This site on the phage derived protein Gp49-like, from Chitinophaga, poses a mixed chemical problem. Its strands present aromatic rings beside a polar, acidic turn, while a neighbouring helix carries several lysines. A binder has to cover the nonpolar surface while accommodating charges of both signs.

Target sequence: MPVFYTISSVRSDLSRYKKNNSYSNCCNDLCSFFLNKSIDDIFSLPQILYDNGDFRYLKSRLDNSNNGKGKSCGYRLYYYVDREKECVTLLGFYPKVGKYGKPDISKAEEKQMILDYKEELRAGLLVEHSIKKNFVEEVEV

Starting minibinder, 91 residues: SEELVDYILKLGSKLAKAKAEGDEEAIEKLKKALKKALMELYVEAGYSEDDADINAELMLDFYLDLLSSGISPESAAEKFKEALERAMRQQ

Backbone model:
């Protein structure tokens, strides 16, 4: 099982979504997406935005189990996969519909996600999460 | 193009030398030049300017990490070239 991390904006967003009935299962939906996948399985997922052989920046569509309307009405997830260290860092996560629904994020927002990742990685501010239950339980260091 | 890839690899080699010598001014100049050349390569391959910016930034970081990893400069250059070729096939 790969190790999972988040940047701070993802944690803030997840906290907000969990309190809304349209997204209350969001952590379960993240768990379902990654459960029983090896790092190589995750590395091979479609919508590759960047690839250098060792690292991939990926975008994926997830079901929202709260509405059951398929991936078009679910979530978008942006994440960075380090194949060698077997870790995945979540960079952006948002629903497409409902109160917090978003159109596609701008390229400026994507660039900011990458900059935030680099800064938080360098500063040791990434937070590790458990995937085995309701994903996004922080792991005590 | 092969000419642009060759130029990028030459800039990479100069950057590796500048890092080995601790020449901070040369390092910063070469990072900027390499980022610009990488952006040009991605645009040539059909990426939008904004996507090229993101991809060039990530590719530059990858190369800098290779140079800091303790592998030989020759191995770093080979891995960098392989990464560029893979990226050009993605589009």
């Amino acid at each position: 099982m790969p190790v999972f991390y988040t940047i701070s904006s993802v944690r803030s967003d997840l906290s907000r979504y969990k309190k809304n009935n349209s997204y209350s299962n969001c952590c379960n939906d993240l768990c379902s997406f990654f459960l029983n996948k090896s790092i190589d399985d995750i590395f091979s997922l479609p919508q590759i935005l960047y690839d250098n052989g060792d690292f991939r920046y990926l975008k994926s569509r997830l079901d929202n189990s709260n509405n059951g309307k398929g991936k078009s009405c679910g979530y978008r997830l942006y994440y960075y996969v380090d194949r060698e260290k077997e870790c995945v860092t979540l960079l952006g996560f948002y629903p497409k519909v409902g109160k917090y629904g978003k159109p596609d994020i701008s390229k400026a927002e994507e660039k900011q996600m990458i900059l935030d990742y680099k800064e938080e990685l360098r500063a040791g501010l990434l937070v590790e999460h458990s995937i085995k239950k309701n994903f996004v339980e922080e792991v005590e260091v | 193009s092969e000419e642009l890839v060759d130029y990028i690899l030459k800039l990479g080699s100069k950057l590796a030398k500048a890092k080995a010598e601790g020449d901070e001014e040369a390092i910063e100049k070469l990072k900027k030049a390499l980022k610009k050349a990488l952006m040009e390569l991605y645009v040539e391959a059909g990426y939008s300017e904004d996507d090229a910016d993101i991809n060039a930034e990530l590719m530059l970081d990858f190369y800098l990490d290779l140079l800091s990893s303790g592998i030989s400069p020759e191995s770093a250059a080979e891995k960098f070239k392989e990464a560029l070729e893979r990226a050009m096939r993605q589009q």

All structures and binding outcomes here are computed predictions, with none measured in the lab. Each step makes substitutions in the incumbent, the best binder so far.

## Step 1: position 87

Ala87→Met ranks far worse. In binder helix 4, alanine only grazes target Asp51. The variant has no reliable pose, perhaps because a long side chain lacks room here.

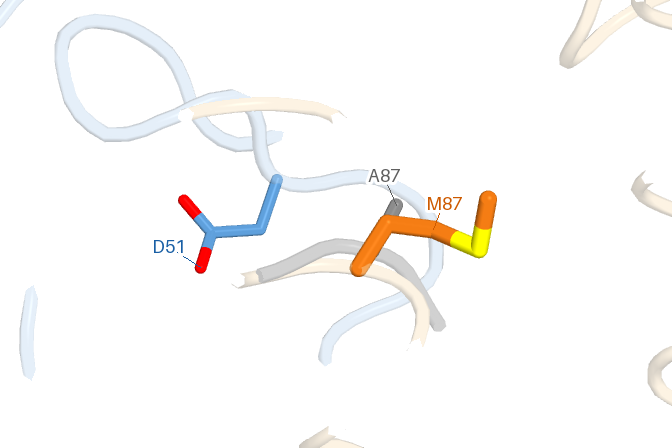
Ala87→Met overlaid on the earlier pose, with the old side chain gray, the new one orange and target Asp51 blue. Throughout, dashed lines are the polar contacts of just the one model drawn; the discussion ignores those that don't recur across predictions.

## Step 2: position 55

Asn55→Ile is predicted to bind worse. From helix 3, asparagine hydrogen-bonds to the backbone of target Leu49 and lies against Tyr50. Isoleucine's side chain cannot make that bond, which may explain the variant's uncertain placement.

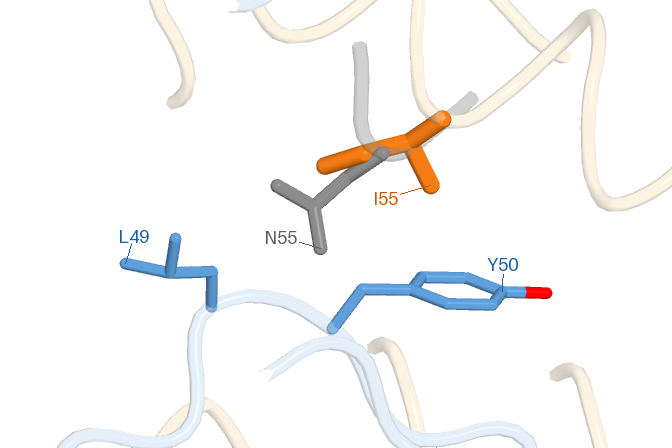
Asn55→Ile beside target Leu49 and Tyr50.

## Step 3: position 59

Met59→Leu ranks far lower. This helix 3 methionine rests on target Tyr50 and Asn52, and its backbone hydrogen-bonds to Tyr50. No dependable complex emerges with leucine, whose branch may fit less well than a flexible chain.

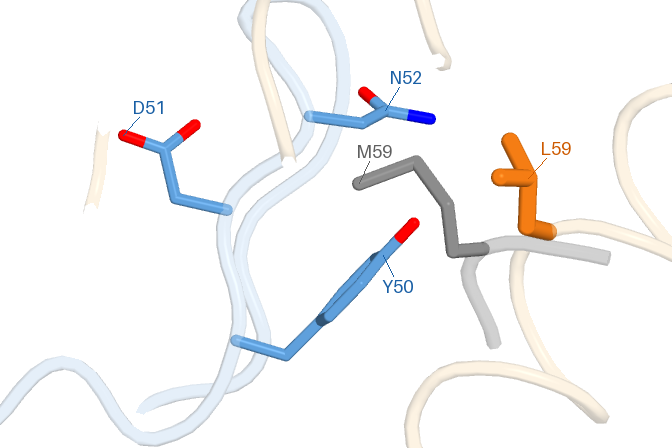
Met59→Leu with target Tyr50, Asp51 and Asn52.

## Step 4: position 90

Gln90→Val is predicted to be tolerated, ranking about level, and is not kept. Near the end of helix 4, glutamine touches target Asp51. Valine also reaches Ile48, without evident benefit.

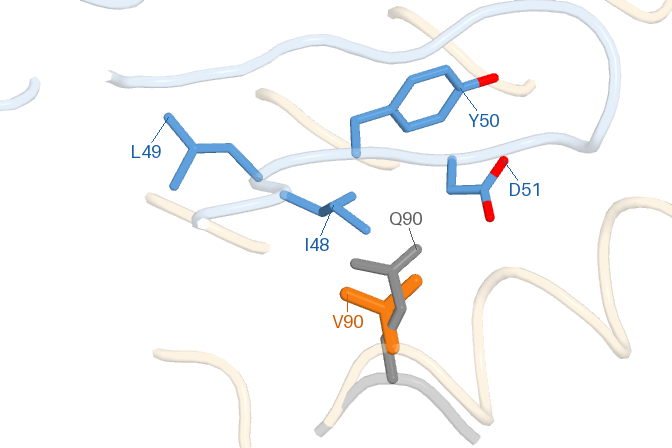
Gln90→Val along target Ile48 to Asp51.

## Step 5: position 90

Gln90→Met ranks better and becomes the incumbent. Like valine, methionine keeps target Asp51 and adds Ile48, so the partners alone do not explain the gain. Its longer chain may settle against Ile48 more comfortably.

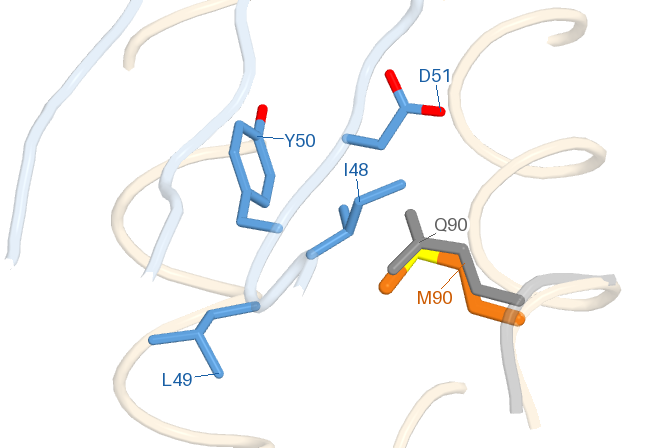
Gln90→Met along target Ile48 to Asp51.

## Step 6: positions 57, 58 and 62

Glu57→Arg/Leu58→Gln/Phe62→Trp is predicted to be severely damaging. In the incumbent's helix 3, Glu57 pairs with target Lys118, Leu58 nestles among target Tyr50, Tyr57, Tyr80 and Ile114, and Phe62 covers target Asn52, Asp54 and Phe55. Charge reversal, buried polarity or ring bulk could each account for the unresolved pose.

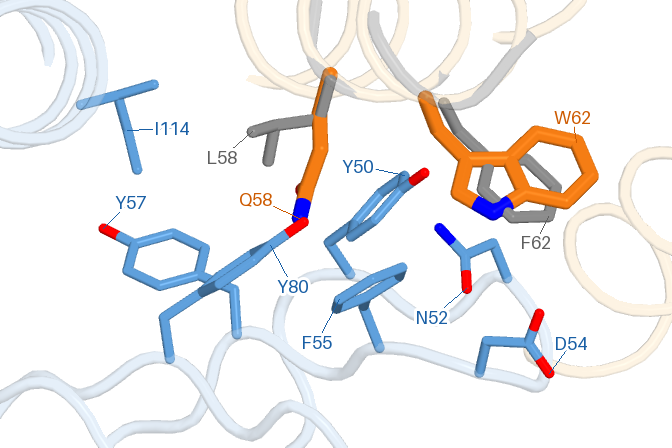
Leu58→Gln/Phe62→Trp overlaid on the earlier pose, near target Tyr50, Phe55, Tyr57 and Tyr80.

## Step 7: position 58

Leu58→Phe ranks far worse. Leucine occupies the target's tyrosine-lined pocket, with a backbone hydrogen bond to Tyr50. Phenylalanine is also nonpolar, yet the variant cannot be placed confidently. The ring may be hard to accommodate in this version of the binder.

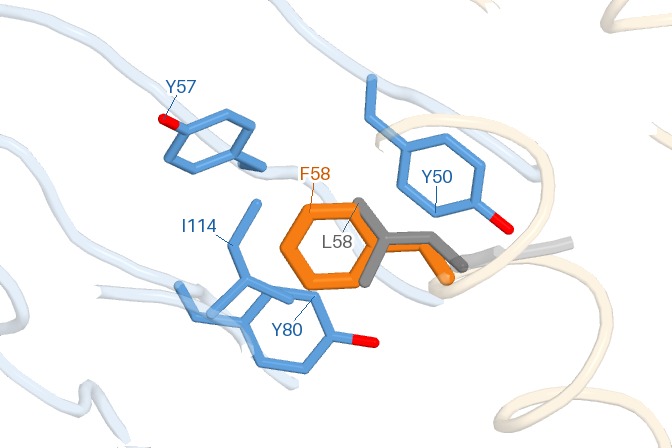
Leu58→Phe among target Tyr50, Tyr57, Tyr80 and Ile114.

## Step 8: position 62

With Phe62→Val, the design is predicted to bind much worse. The ring spans target Asn52, Asp54 and Phe55. Valine is probably too short to do so, and no clear binding mode remains.

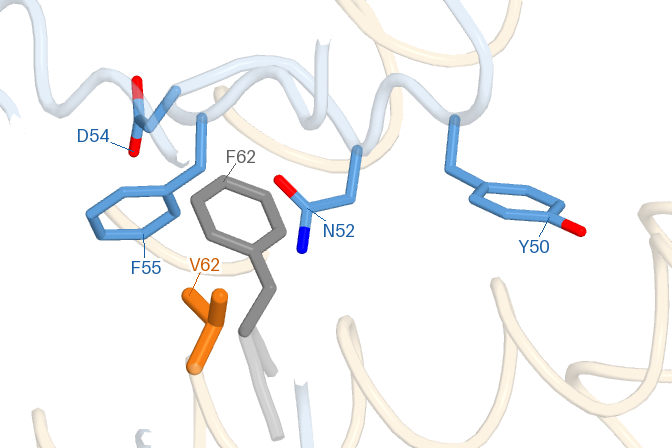
Phe62→Val facing target Tyr50, Asn52, Asp54 and Phe55.

## Step 9: positions 51, 55 and 58

Asp51→Gln/Asn55→Arg/Leu58→Asn is predicted to destabilize the complex greatly. Binder Asp51 loses the charge that pairs with target Lys107, arginine replaces the amide bonded to target Leu49, and a polar group takes the pocket leucine's place. The pose is uncertain, and the three effects cannot be separated.

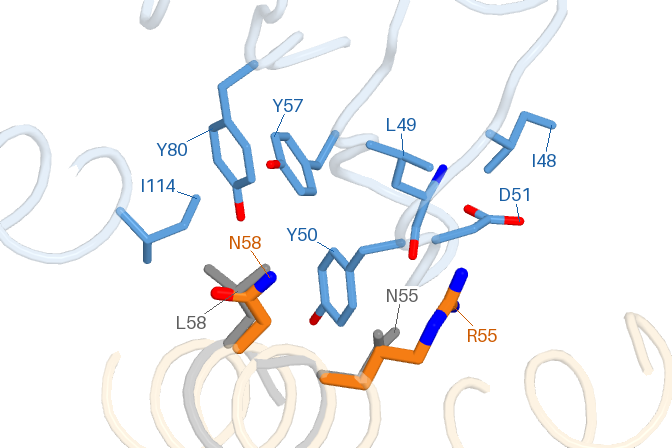
Asn55→Arg/Leu58→Asn overlaid on the earlier pose, near target Leu49, Tyr50, Tyr57 and Tyr80.

## Step 10: position 62

Phe62→Leu ranks far lower. Although longer than valine, leucine likewise gives no trustworthy pose. The contact with target Asn52, Asp54 and Phe55 seems to need a flat ring as well as nonpolar bulk.

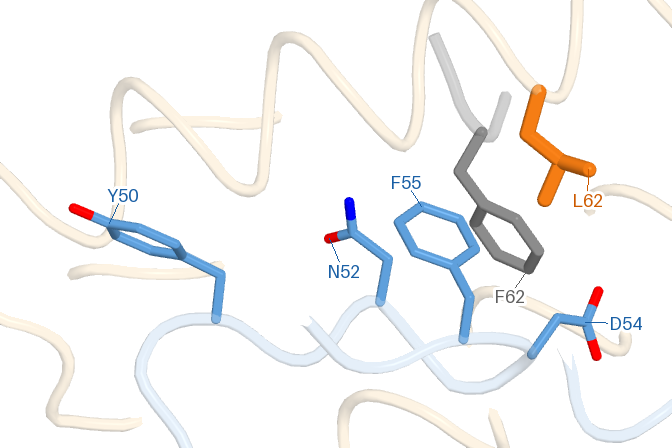
Phe62→Leu facing target Tyr50, Asn52, Asp54 and Phe55.

## Step 11: position 58

Leu58→Ile is predicted to be highly damaging. Isoleucine matches leucine's volume but branches nearer the backbone, which may spoil the fit among the target tyrosines or weaken helix 3. Its own contacts cannot be assigned reliably.

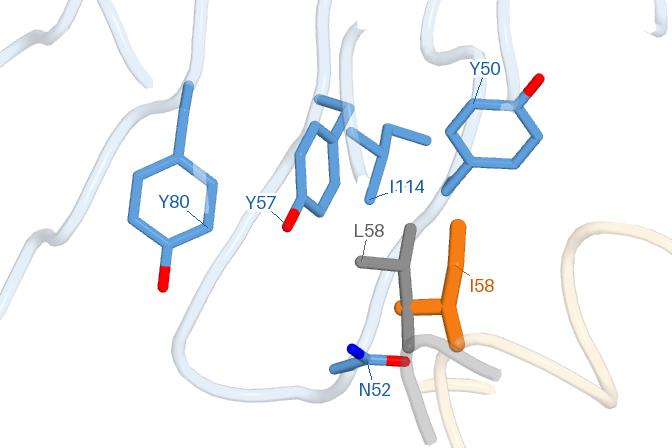
Leu58→Ile among target Tyr50, Tyr57, Tyr80 and Ile114.

## Step 12: position 62

Phe62→Tyr is predicted to bind better and is carried forward. The ring still covers target Asn52, Asp54 and Phe55, and now hydrogen-bonds to Asp54. The added hydroxyl plausibly suits this acidic turn while preserving the aromatic packing.

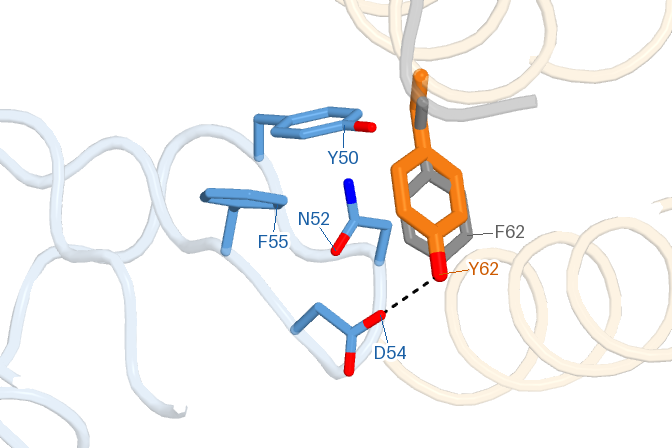
Phe62→Tyr facing target Tyr50, Asn52, Asp54 and Phe55.

## Step 13: position 57

Glu57→Gly ranks higher, giving a new incumbent. The salt bridge to target Lys118 gives way to a marginal touch. Elsewhere, binder Asp50 gains a salt bridge with target Lys111, binder Lys35 no longer sits near that like charge, and binder Arg86 stops packing against target Asp51. Glycine usually weakens helices, so the benefit may come indirectly from better charge pairing.

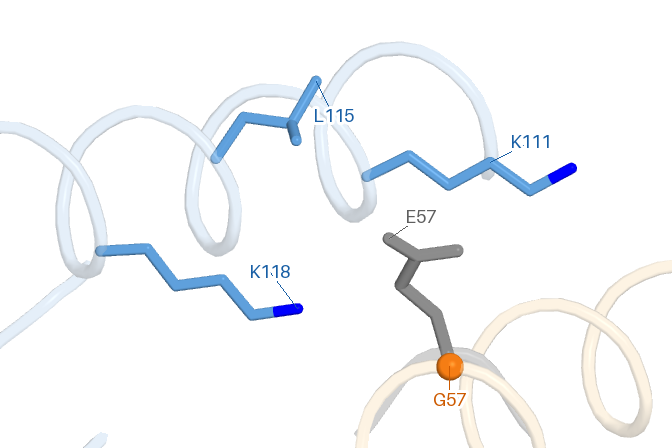
Glu57→Gly near target Lys111, Leu115 and Lys118.

## Step 14: position 50

Asp50→Glu ranks far worse. In helix 3, aspartate leans on target Lys107 and pairs with Lys111. Glutamate keeps the charge but yields no convincing pose, suggesting that length matters here.

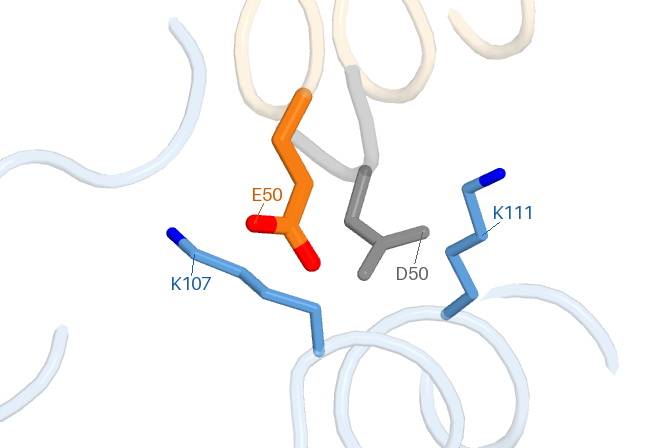
Asp50→Glu with target Lys107 and Lys111.

## Step 15: position 42

Tyr42→Thr is predicted to destabilize the complex strongly. The helix 2 tyrosine only brushes target Tyr50, and threonine makes no lasting contact. Target Lys111 loses its salt bridge with binder Asp50 and its packing with binder Asp53, and binder Lys35 comes close again. The large ring may help hold the binder's helices in position.

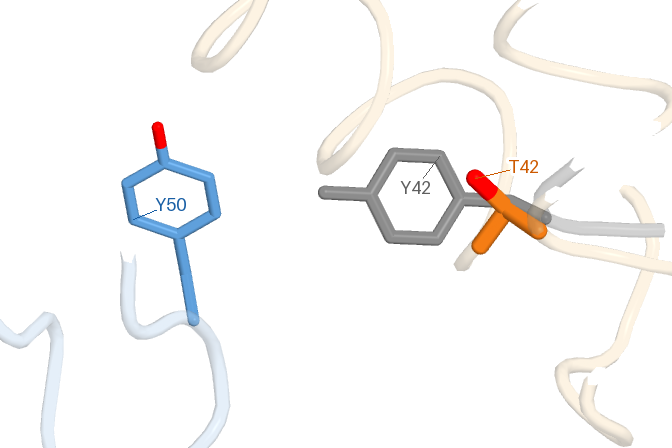
Tyr42→Thr near target Tyr50.

## Step 16: positions 47, 58 and 65

Tyr47→Phe/Leu58→Phe/Asp65→Leu is predicted to be advantageous, and all three are kept. Leu58 by now packs against only target Tyr50 and Ile114. Phe58 retains these and the backbone hydrogen bond, adding target Tyr57, Tyr80 and Lys118. In helix 3, Leu65 reaches target Phe55 where aspartate had no steady partner, while loop position 47 has none before or after. Binder Arg86 also gains packing against target Asp51 and Asn52.

Phe58 alone ranks far worse in step 7, so its fit appears to depend on context. Its two companions or the intervening Tyr62 and Gly57 could be responsible, and no single substitution can be credited.

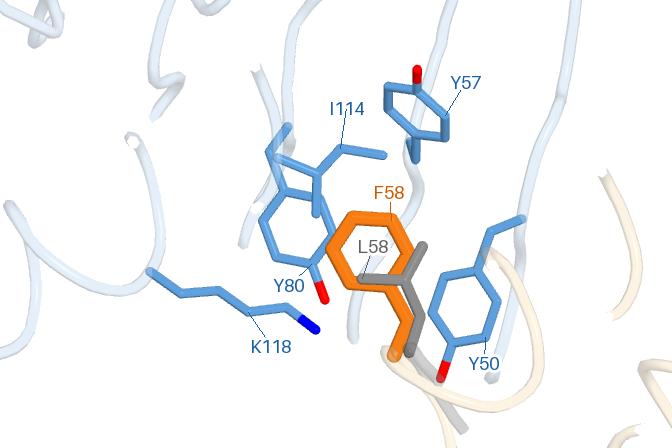
Leu58→Phe among target Tyr50, Tyr57, Tyr80, Ile114 and Lys118.

## Step 17: positions 55, 87 and 90

Asn55→Gln/Ala87→Leu/Met90→Tyr ranks much lower. It lengthens the amide bonded to target Leu49, enlarges the alanine beside target Asp51, and puts a rigid ring where methionine meets target Ile48. Crowding is plausible, but with no reliable pose the cause stays open.

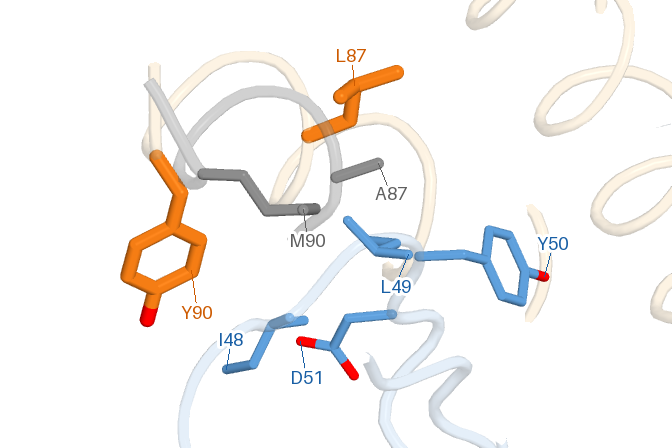
Ala87→Leu/Met90→Tyr overlaid on the earlier pose, along target Ile48 to Asp51.

## Step 18: position 89

Arg89→Ser is predicted to bind worse. Neither residue contacts the target consistently, so the interface offers no explanation. Serine may simply support helix 4 less well.

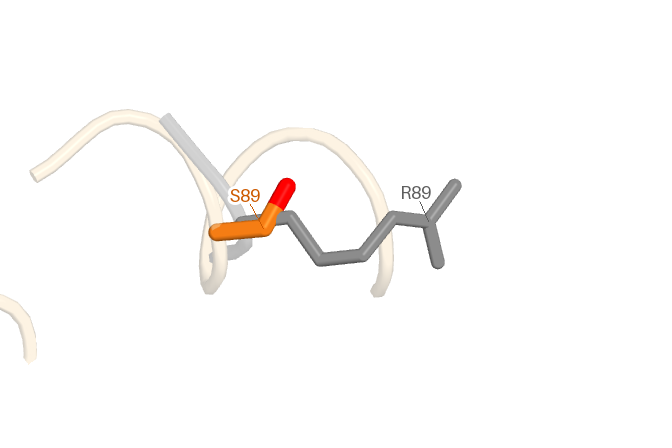
Arg89→Ser, with no target residue near enough to draw.

## What the predictions favor

The best design ranks far better than the start and has a confidently modelled interface. It carries Tyr47→Phe/Glu57→Gly/Leu58→Phe/Phe62→Tyr/Asp65→Leu/Gln90→Met.

Final sequence: SEELVDYILKLGSKLAKAKAEGDEEAIEKLKKALKKALMELYVEAGFSEDDADINAGFMLDYYLLLLSSGISPESAAEKFKEALERAMRMQ

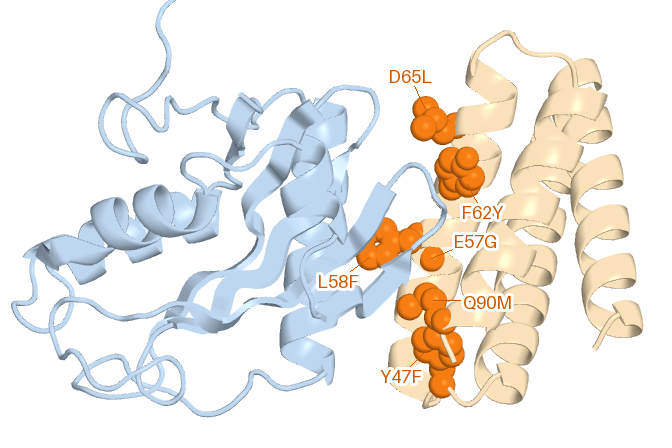
The final complex, with the target pale blue, the binder pale orange and the changed side chains as orange spheres.

The predictions favor an interface carried by binder helix 3. Around target Tyr50, they prefer Asn55 for its bond to the strand backbone, a flexible Met59 and a well-fitted nonpolar residue at 58: leucine originally, or phenylalanine in the final context, alongside Phe47 and Leu65. Position 62 does best with tyrosine, which offers both a ring and a hydrogen bond to target Asp54. Binder aspartates 50, 51, 53 and 61 pair with the target's lysines, and in helix 4, Met90 covers target Ile48.

The predictions argue against aliphatic residues at binder position 62, isoleucine at 55 or 58, leucine at 59, a longer acid at 50 and bulk at 87. They also favor keeping binder Tyr42 and Arg89, despite little or no direct contact with the target.